A helix-borne tryptophan is the bulkiest landmark of the site considered here, on a DsrE family protein from Levilactobacillus. The rest of the site is made of helices rich in acidic residues, exposed strand residues and proline-bearing loops. The binder is an antibody Fv, numbered sequentially along each chain.

Target sequence: MKLGVILESKDPETVWNALRFGVAGLEAGHAVHLFLMGGGVELATAGNARYDVTGELTRFETAGGTVLACGTCLKNRHLPSSPDCPAGTMTDCVDLVVWADKTVTF

Starting design: VH: EVQLVQSGAEVKKPGESLKISCKGSGYISDSDAFGWVRQMPGKGLEWMGMIFLYDSLTRYSPSFQGQVTISADKSITTAYLQWSSLKASDTAMYYCARHGAHGSPRGGDPWGQGTLVTVSS VL: DIVMTQTPLSSPVTLGQPASISCRSSQSFQNKAEALLISWLQQRPGQPPRLLIYKLSYRLSGVPDRFSGSGAGTDFTLKISRVEAEDVGVYYCMQSLQGTPTFGGGTKVEIK

Predicted starting complex, target first:
């Protein structure tokens, strides 16, 4: 299946679980694309000692997952795009939803 | 600095078994995966498969499924590529590469130096 | 499996001139997220491959800015703005769209 994941939160446990969901989907043979908006665009700095977001992001991408971040949400936070959070548009988010068989929001 | 050091060159006969290794040094996260790539003499690159260190899940290219076994020993940060019965057509250079490095490069970084396997009568 | 077809097979280039390497996929990368699964590798003579560009257009640390990657759909391009002697070697595109990565057949860049 094609799974679209939208992440709106910077809460460490929420971000960590969104990535864990993505990894499980990829390991089950599904395609998974993650779109970050709102607080979710802070994914790269969201983790802590208890919730290893960096490690889970590595697993997600190694397994074939992709990440795009809302460019407007990055700009509003004075955050640059990066290889961890490449900038996309709301059109890219709509394209993800149209591409997906199912979508999940965290 | 992360380095991948592969076991030495092998000269084998058809029908023999072989297990070659790829040992990581420096910081290797258990979130990383080790991939194996074949390069036949004068040819391009062929992805064979990979192993995820954190759960030992393996994935194989369809062309190599059932032809080789990929395994790892997480305690010594070492991945293995194994044949139960070599063929002359297995003569090639074999590279390992780390996938999922910091910044998550999918093309592999770093790569090992390669292990030349020669299978001949 | 997705087949990646590279052109040209060989690209002899005068020092300081640009080079352009094309990679065409057998399946369309349907959106920007899928295109992030394209990488480019360099293999200098007698050396293991090394990663140059990942996620379509991001240069790995230490890769000169004369290398750039781009593309969409079925068509992807690696450009070298000014070829230097150290750029001699074989270049491969790589896709990871499905869990089974595949490489293009390679393009040899050489100095004429």
């Amino acid at each position: 299946m094609k799974l679209g994941v939208i992440l709106e939160s910077k809460d460490p446990e929420t971000v960590w679980n969104a990535l864990r969901f993505g990894v499980a989907g990829l390991e089950a043979g599904h395609a998974v694309h993650l779109f970050l908006m709102g607080g979710g665009v802070e994914l790269a700095t969201a983790g802590n000692a208890r919730y290893d977001v960096t490690g889970e992001l590595t697993r997600f991408e190694t397994a074939g997952g992709t990440v795009l971040a809302c460019g407007t949400c990055l700009k509003n936070r004075h955050l640059p795009s990066s290889p961890d959070c490449p900038a996309g548009t709301m059109t890219d988010c709509v394209d993800l939803v149209v591409w997906a068989d199912k979508t999940v929001t965290f | 600095e992360v380095q991948l050091v592969q076991s030495g060159a092998e000269v084998k006969k058809p029908g023999e078994s072989l297990k070659i290794s790829c040992k990581g040094s420096g910081y290797i996260s258990d979130s990383d995966a080790f991939g194996w790539v074949r390069q036949m003499p004068g040819k391009g690159l062929e992805w064979m498969g990979m192993i995820f260190l954190y759960d030992s899940l393996t994935r194989y290219s369809p062309s190599f499924q059932g032809q080789v076994t990929i395994s790892a020993d997480k305690s010594i940060t070492t991945a293995y590529l194994q044949w139960s019965s070599l063929k002359a057509s297995d003569t090639a250079m074999y590279y390992c590469a780390r996938h999922g490095a910091h910044g998550s490069p999918r093309g592999g970084d770093p790569w090992g130096q390669g292990t030349l396997v020669t299978v001949s009568s | 499996d997705i087949v990646m077809t590279q052109t040209p097979l060989s690209s002899p280039v005068t020092l300081g001139q640009p080079a352009s390497i094309s990679c065409r996929s057998s399946q369309s990368f349907q959106n920007k997220a899928e295109a992030l699964l394209i990488s480019w590798l360099q293999q200098r003579p007698g050396q293991p491959p090394r990663l140059l560009i990942y996620k379509l257009s991001y240069r790995l640390s230490g890769v000169p800015d004369r290398f750039s990657g781009s593309g969409a759909g079925t068509d992807f391009t690696l450009k070298i703005s000014r070829v230097e002697a150290e750029d001699v070697g074989v270049y491969y595109c790589m896709q990871s769209l499905q869990g089974t990565p595949t490489f293009g057949g390679g393009t040899k860049v050489e100095i004429k």

All structures and binding outcomes here are computed, and none is measured at the bench. Each trial modifies the current lead, initially the starting design, and a change is carried forward only where stated.

Trial 1 makes the change light L36R, in CDR-L1, and predicted binding is weaker. The leucine rests against target L68, on a strand, while the arginine cannot be placed with confidence. A charged group is probably a poor partner for this nonpolar side chain.

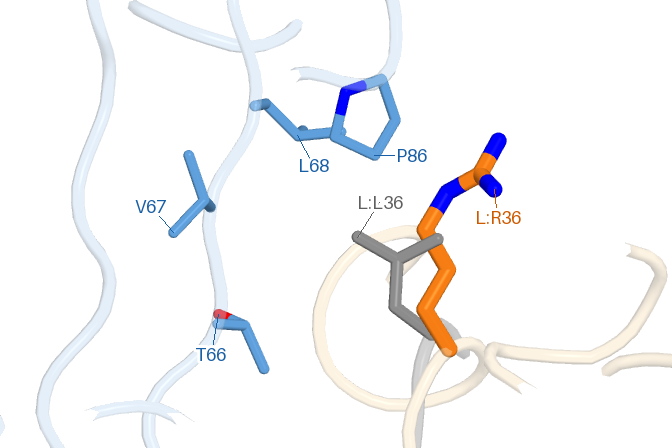
Light L36R beside target T66, L68 and P86, with the old side chain in gray, the new one in orange and target residues in blue. These views use one predicted model apiece and draw its polar contacts as dashes; the text goes by what most predictions agree on, which may be fewer bonds.

In trial 2, light K32I, in the same loop, also weakens predicted binding. The lysine lies against target L68 and D92 and hydrogen-bonds to the backbone of target A87. The isoleucine's position is uncertain, but its short, branched side chain plausibly lacks the reach and polar tip that suit this spot.

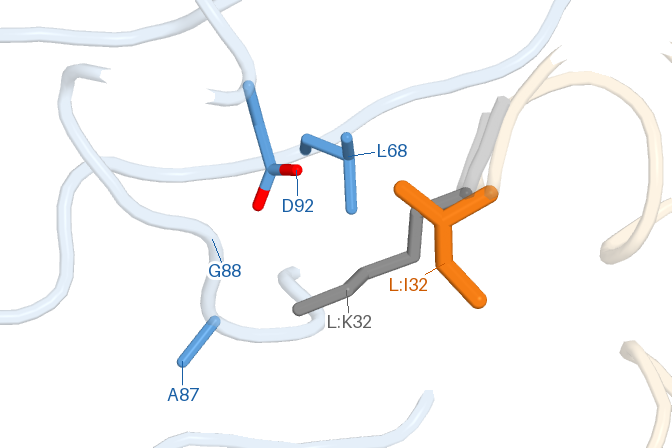
Light K32I with target L68, A87 and D92.

Trial 3, light A33S, gives stronger predicted binding and becomes the current lead. Like the alanine, the serine touches target H33, but its backbone now hydrogen-bonds to target T66, and light L36 also settles against that threonine. Since the new bond comes from the backbone, the gain may reflect how the loop sits more than the hydroxyl itself.

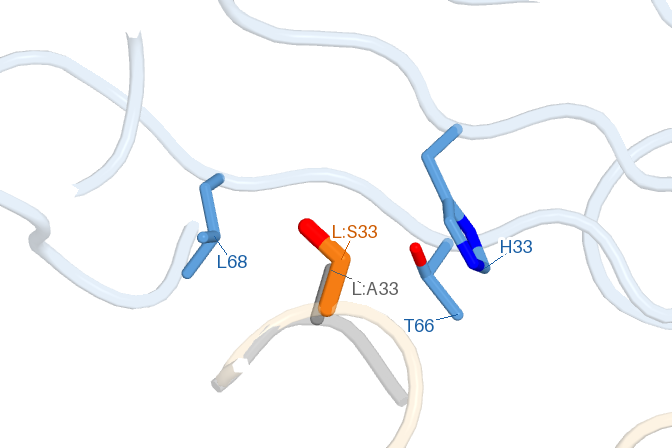
Light A33S with target H33, T66 and L68.

With light E34H, in trial 4, predicted binding is weaker. The glutamate touches target H33 and hydrogen-bonds to target W99. The histidine touches and bonds to both, although light Q30 loses its contact with the tryptophan. That loss, or the missing negative charge, may matter, but the contacts offer no clear explanation.

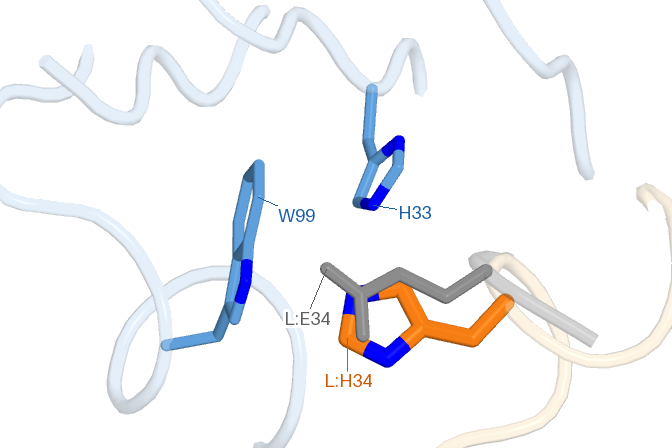
Light E34H with target H33 and W99.

Trial 5 pairs light L37S with light K55N, and predicted binding is much weaker. Light L37 covers target G64 and T66, while light K55, in CDR-L2, forms a salt bridge with target E61 and a hydrogen bond to the backbone of target P83. Neither replacement is reliably placed. Shortening both probably sacrifices nonpolar cover and a charge pair, though their shares cannot be separated.

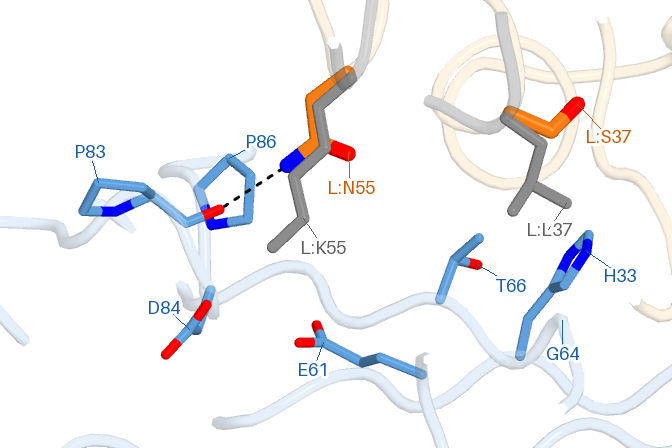
Light L37S and K55N with target E61, G64, T66 and P83.

Heavy R106T, in CDR-H3, leaves predicted binding about the same in trial 6. The arginine hydrogen-bonds to the backbone of target E61, whereas the threonine only grazes target T62, and light Q30 again leaves target W99. Neither lost contact appears essential in this setting, and the current lead keeps its arginine.

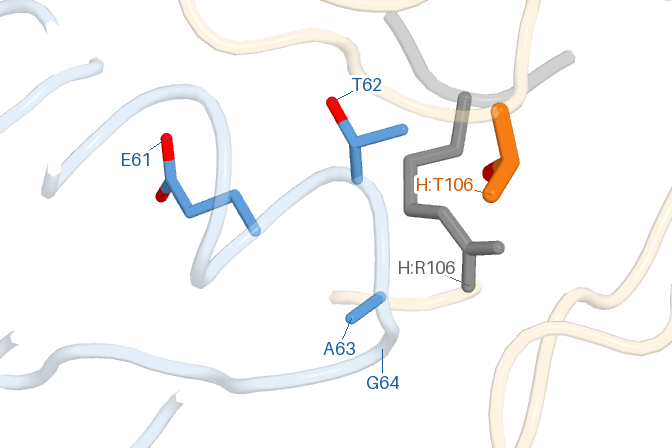
Heavy R106T with target E61 and T62.

Trial 7 tests light K32W, and predicted binding falls sharply. The lysine's contacts with target L68, D92 and A87 give way to a ring with no dependable modelled position. As with isoleucine, hydrophobic bulk seems a poor substitute for a flexible chain ending in a positive charge.

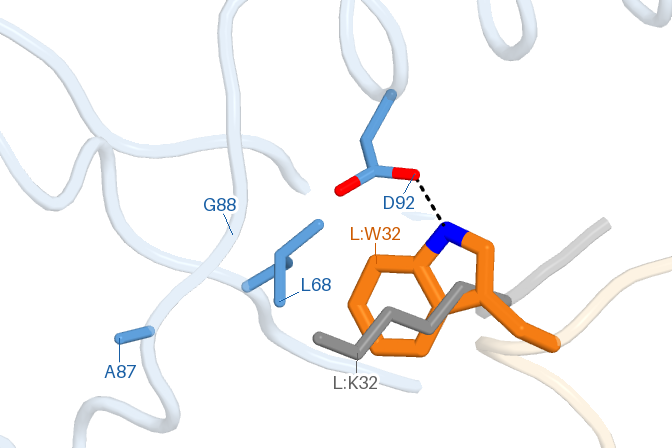
Light K32W with target L68, A87 and D92.

In trial 8, light Q30S and light S33D together make predicted binding much weaker. Light Q30 leans on target W99, which the shorter serine scarcely reaches. The aspartate touches target H33, T66 and L68, but the backbone bond to target T66 disappears, as does the contact between light L36 and that threonine. A carboxylate beside a leucine may unsettle the loop, although either change could contribute.

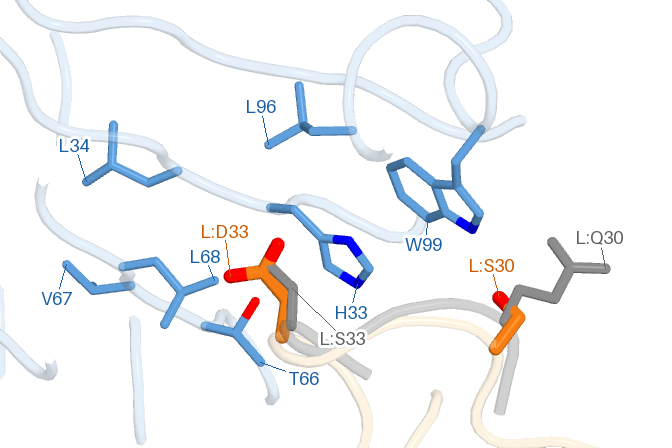
Light Q30S and S33D with target H33, T66, L68 and W99.

Trial 9 introduces heavy Y54R, in CDR-H2, which strengthens predicted binding and joins the current lead. The tyrosine hydrogen-bonds to target E27 and rests on target R59. The arginine instead forms a salt bridge with target E56, on a helix. This attraction apparently outweighs the cost of approaching the positive charge of target R59.

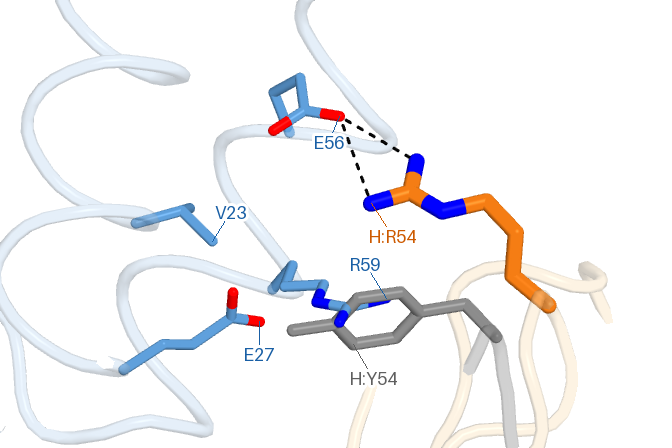
Heavy Y54R with target E27, E56 and R59.

Heavy R54L with light Y58N, in trial 10, yields far weaker predicted binding. The leucine gives up the salt bridge to target E56 and merely brushes target R59. In CDR-L2, light Y58 spreads across target S82, P83 and P86, while the asparagine makes only glancing contact with target P83. Aromatic rings pack well against prolines, so both losses are plausible causes.

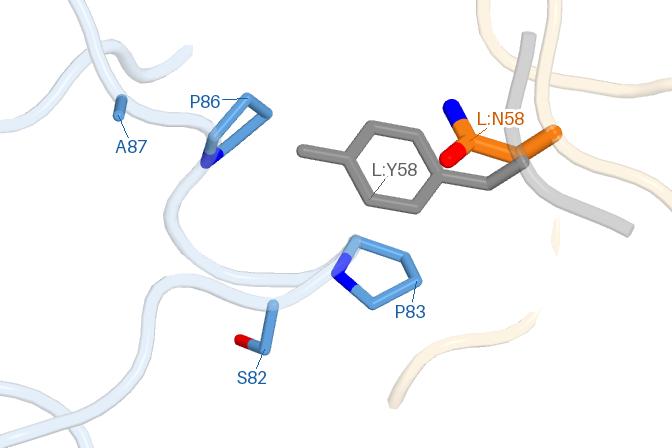
Light Y58N with target S82, P83 and P86.

Trial 11 combines heavy R54F and heavy R59F, and predicted binding is weaker. The first phenylalanine loses the bridge to target E56 and hardly meets target R59. The second loses a hydrogen bond to the backbone of target L26 and finds no lasting partner. Heavy R106 also releases the backbone of target E61. Nonpolar rings seem unable to replace these polar links, though neither change is tested alone.

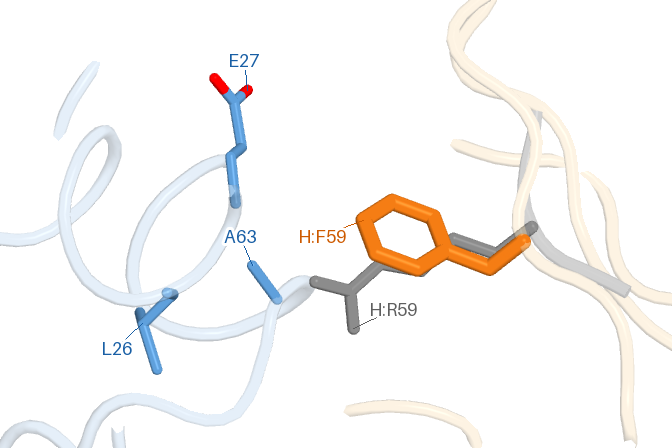
Heavy R59F with target L26, E27 and A63.

Trial 12 makes the reversal light S33A, and predicted binding is essentially unchanged, so the serine stays. In the current lead the serine touches target H33 but no longer shows the backbone bond to target T66. The alanine touches target H33 and L68, and heavy R59 gains contact with target A63. Either small residue seems to fit, with serine's advantage depending on its surroundings.

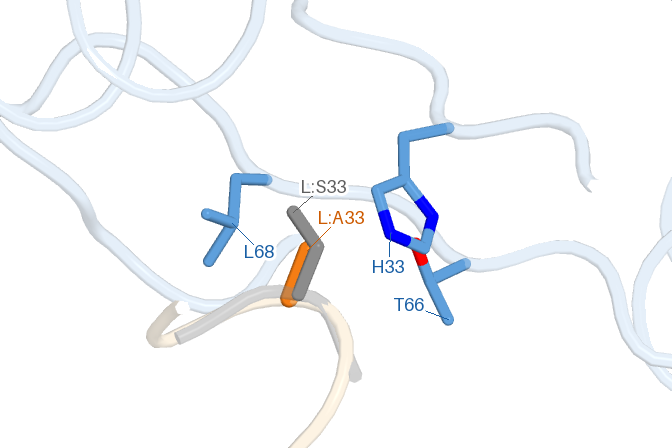
Light S33A with target H33, T66 and L68.

Light E34D, in trial 13, makes little difference to predicted binding and is not kept. The shorter acid trades the glutamate's hydrogen bond to target W99 for one to target H33. Light N31 also bonds to that histidine, while heavy R106 loses its bond to the backbone of target E61. The gains and losses may roughly cancel.

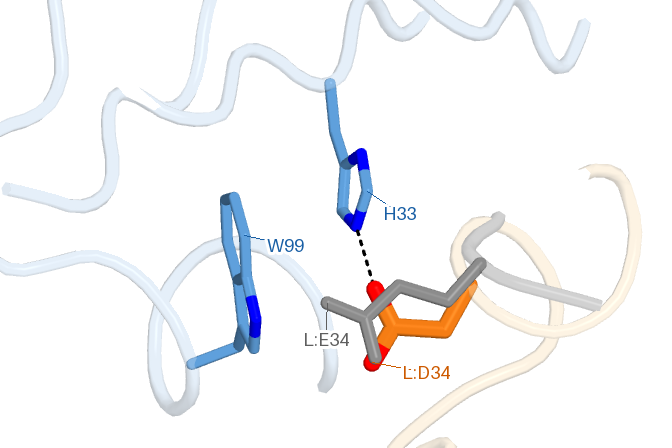
Light E34D with target H33 and W99.

Trial 14 repeats light K32W, now with heavy R54 present, and predicted binding is weaker. The tryptophan lies against target L68 and D92, as the lysine does, but lacks the bond to the backbone of target A87. The heavy chain shifts too: heavy S31 moves from target G55 to D52 and T54, heavy F52 moves from target T62 to T58, and heavy L57 leaves target E27. Packing alone apparently cannot replace the lysine.

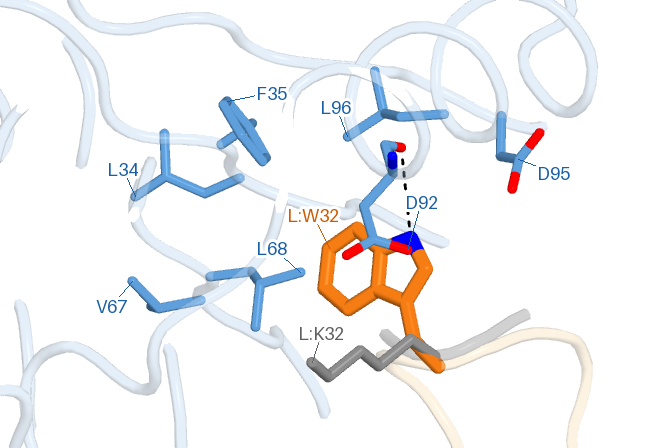
Light K32W with target L68, D92, D95 and L96.

In trial 15, heavy H99N and light L36M give stronger predicted binding, and both are kept. The methionine retains the leucine's contacts with target T66 and L68 and extends to target P86, as suits a flexible nonpolar chain. In CDR-H3, the histidine only skims target T62, and the asparagine skims target T58 and T62. Nearby, heavy H102 now rests on target T62, and heavy R106 exchanges its bond to the backbone of target E61 for one to target T58. Light S33 regains its backbone bond to target T66. The benefit could come from either change or both.

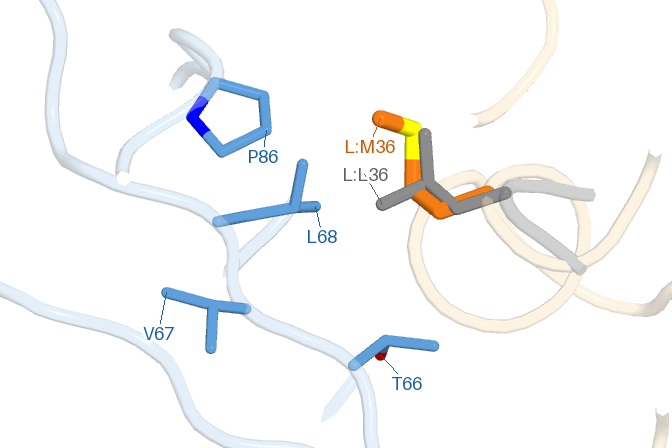
Light L36M with target T66, L68 and P86.

This design is the best of the series. It carries heavy Y54R and H99N with light A33S and L36M, its interface is modelled with confidence, and its predicted binding is much stronger than that of the starting design.

Final design: VH: EVQLVQSGAEVKKPGESLKISCKGSGYISDSDAFGWVRQMPGKGLEWMGMIFLRDSLTRYSPSFQGQVTISADKSITTAYLQWSSLKASDTAMYYCARNGAHGSPRGGDPWGQGTLVTVSS VL: DIVMTQTPLSSPVTLGQPASISCRSSQSFQNKSEAMLISWLQQRPGQPPRLLIYKLSYRLSGVPDRFSGSGAGTDFTLKISRVEAEDVGVYYCMQSLQGTPTFGGGTKVEIK

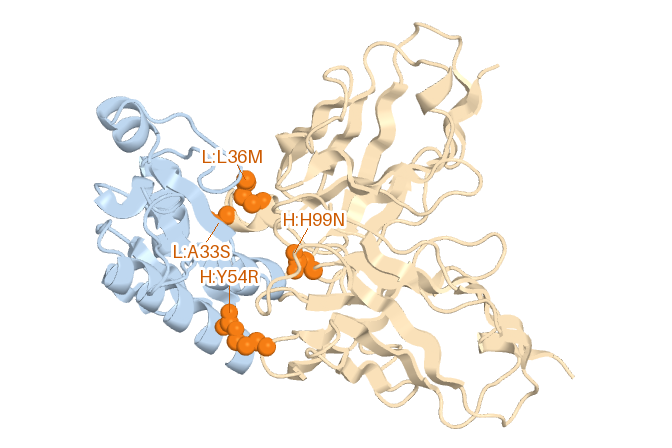
The whole final complex, with the target in pale blue, the binder in pale orange and side chains that differ from the start as orange spheres.

Against this target, the predictions favor a light chain that covers the strand residues T66 and L68 of the target and its nearby prolines. That means lysine at light 32, a small uncharged residue at light 33, an acid of either length at light 34, and leucine or methionine at light 36. Paired changes also support keeping light Q30 on target W99, light L37 on target T66, light K55 bridged to target E61 and light Y58 over the prolines, without showing the weight of each.

On the heavy chain, they favor arginine at position 54, facing target E56, while position 106 tolerates threonine in the one setting tested. They disfavor isoleucine or tryptophan at light 32, histidine at light 34 and arginine at light 36. Less certainly, they also argue against an acid at light 33 and nonpolar replacements for the CDR-H2 arginines.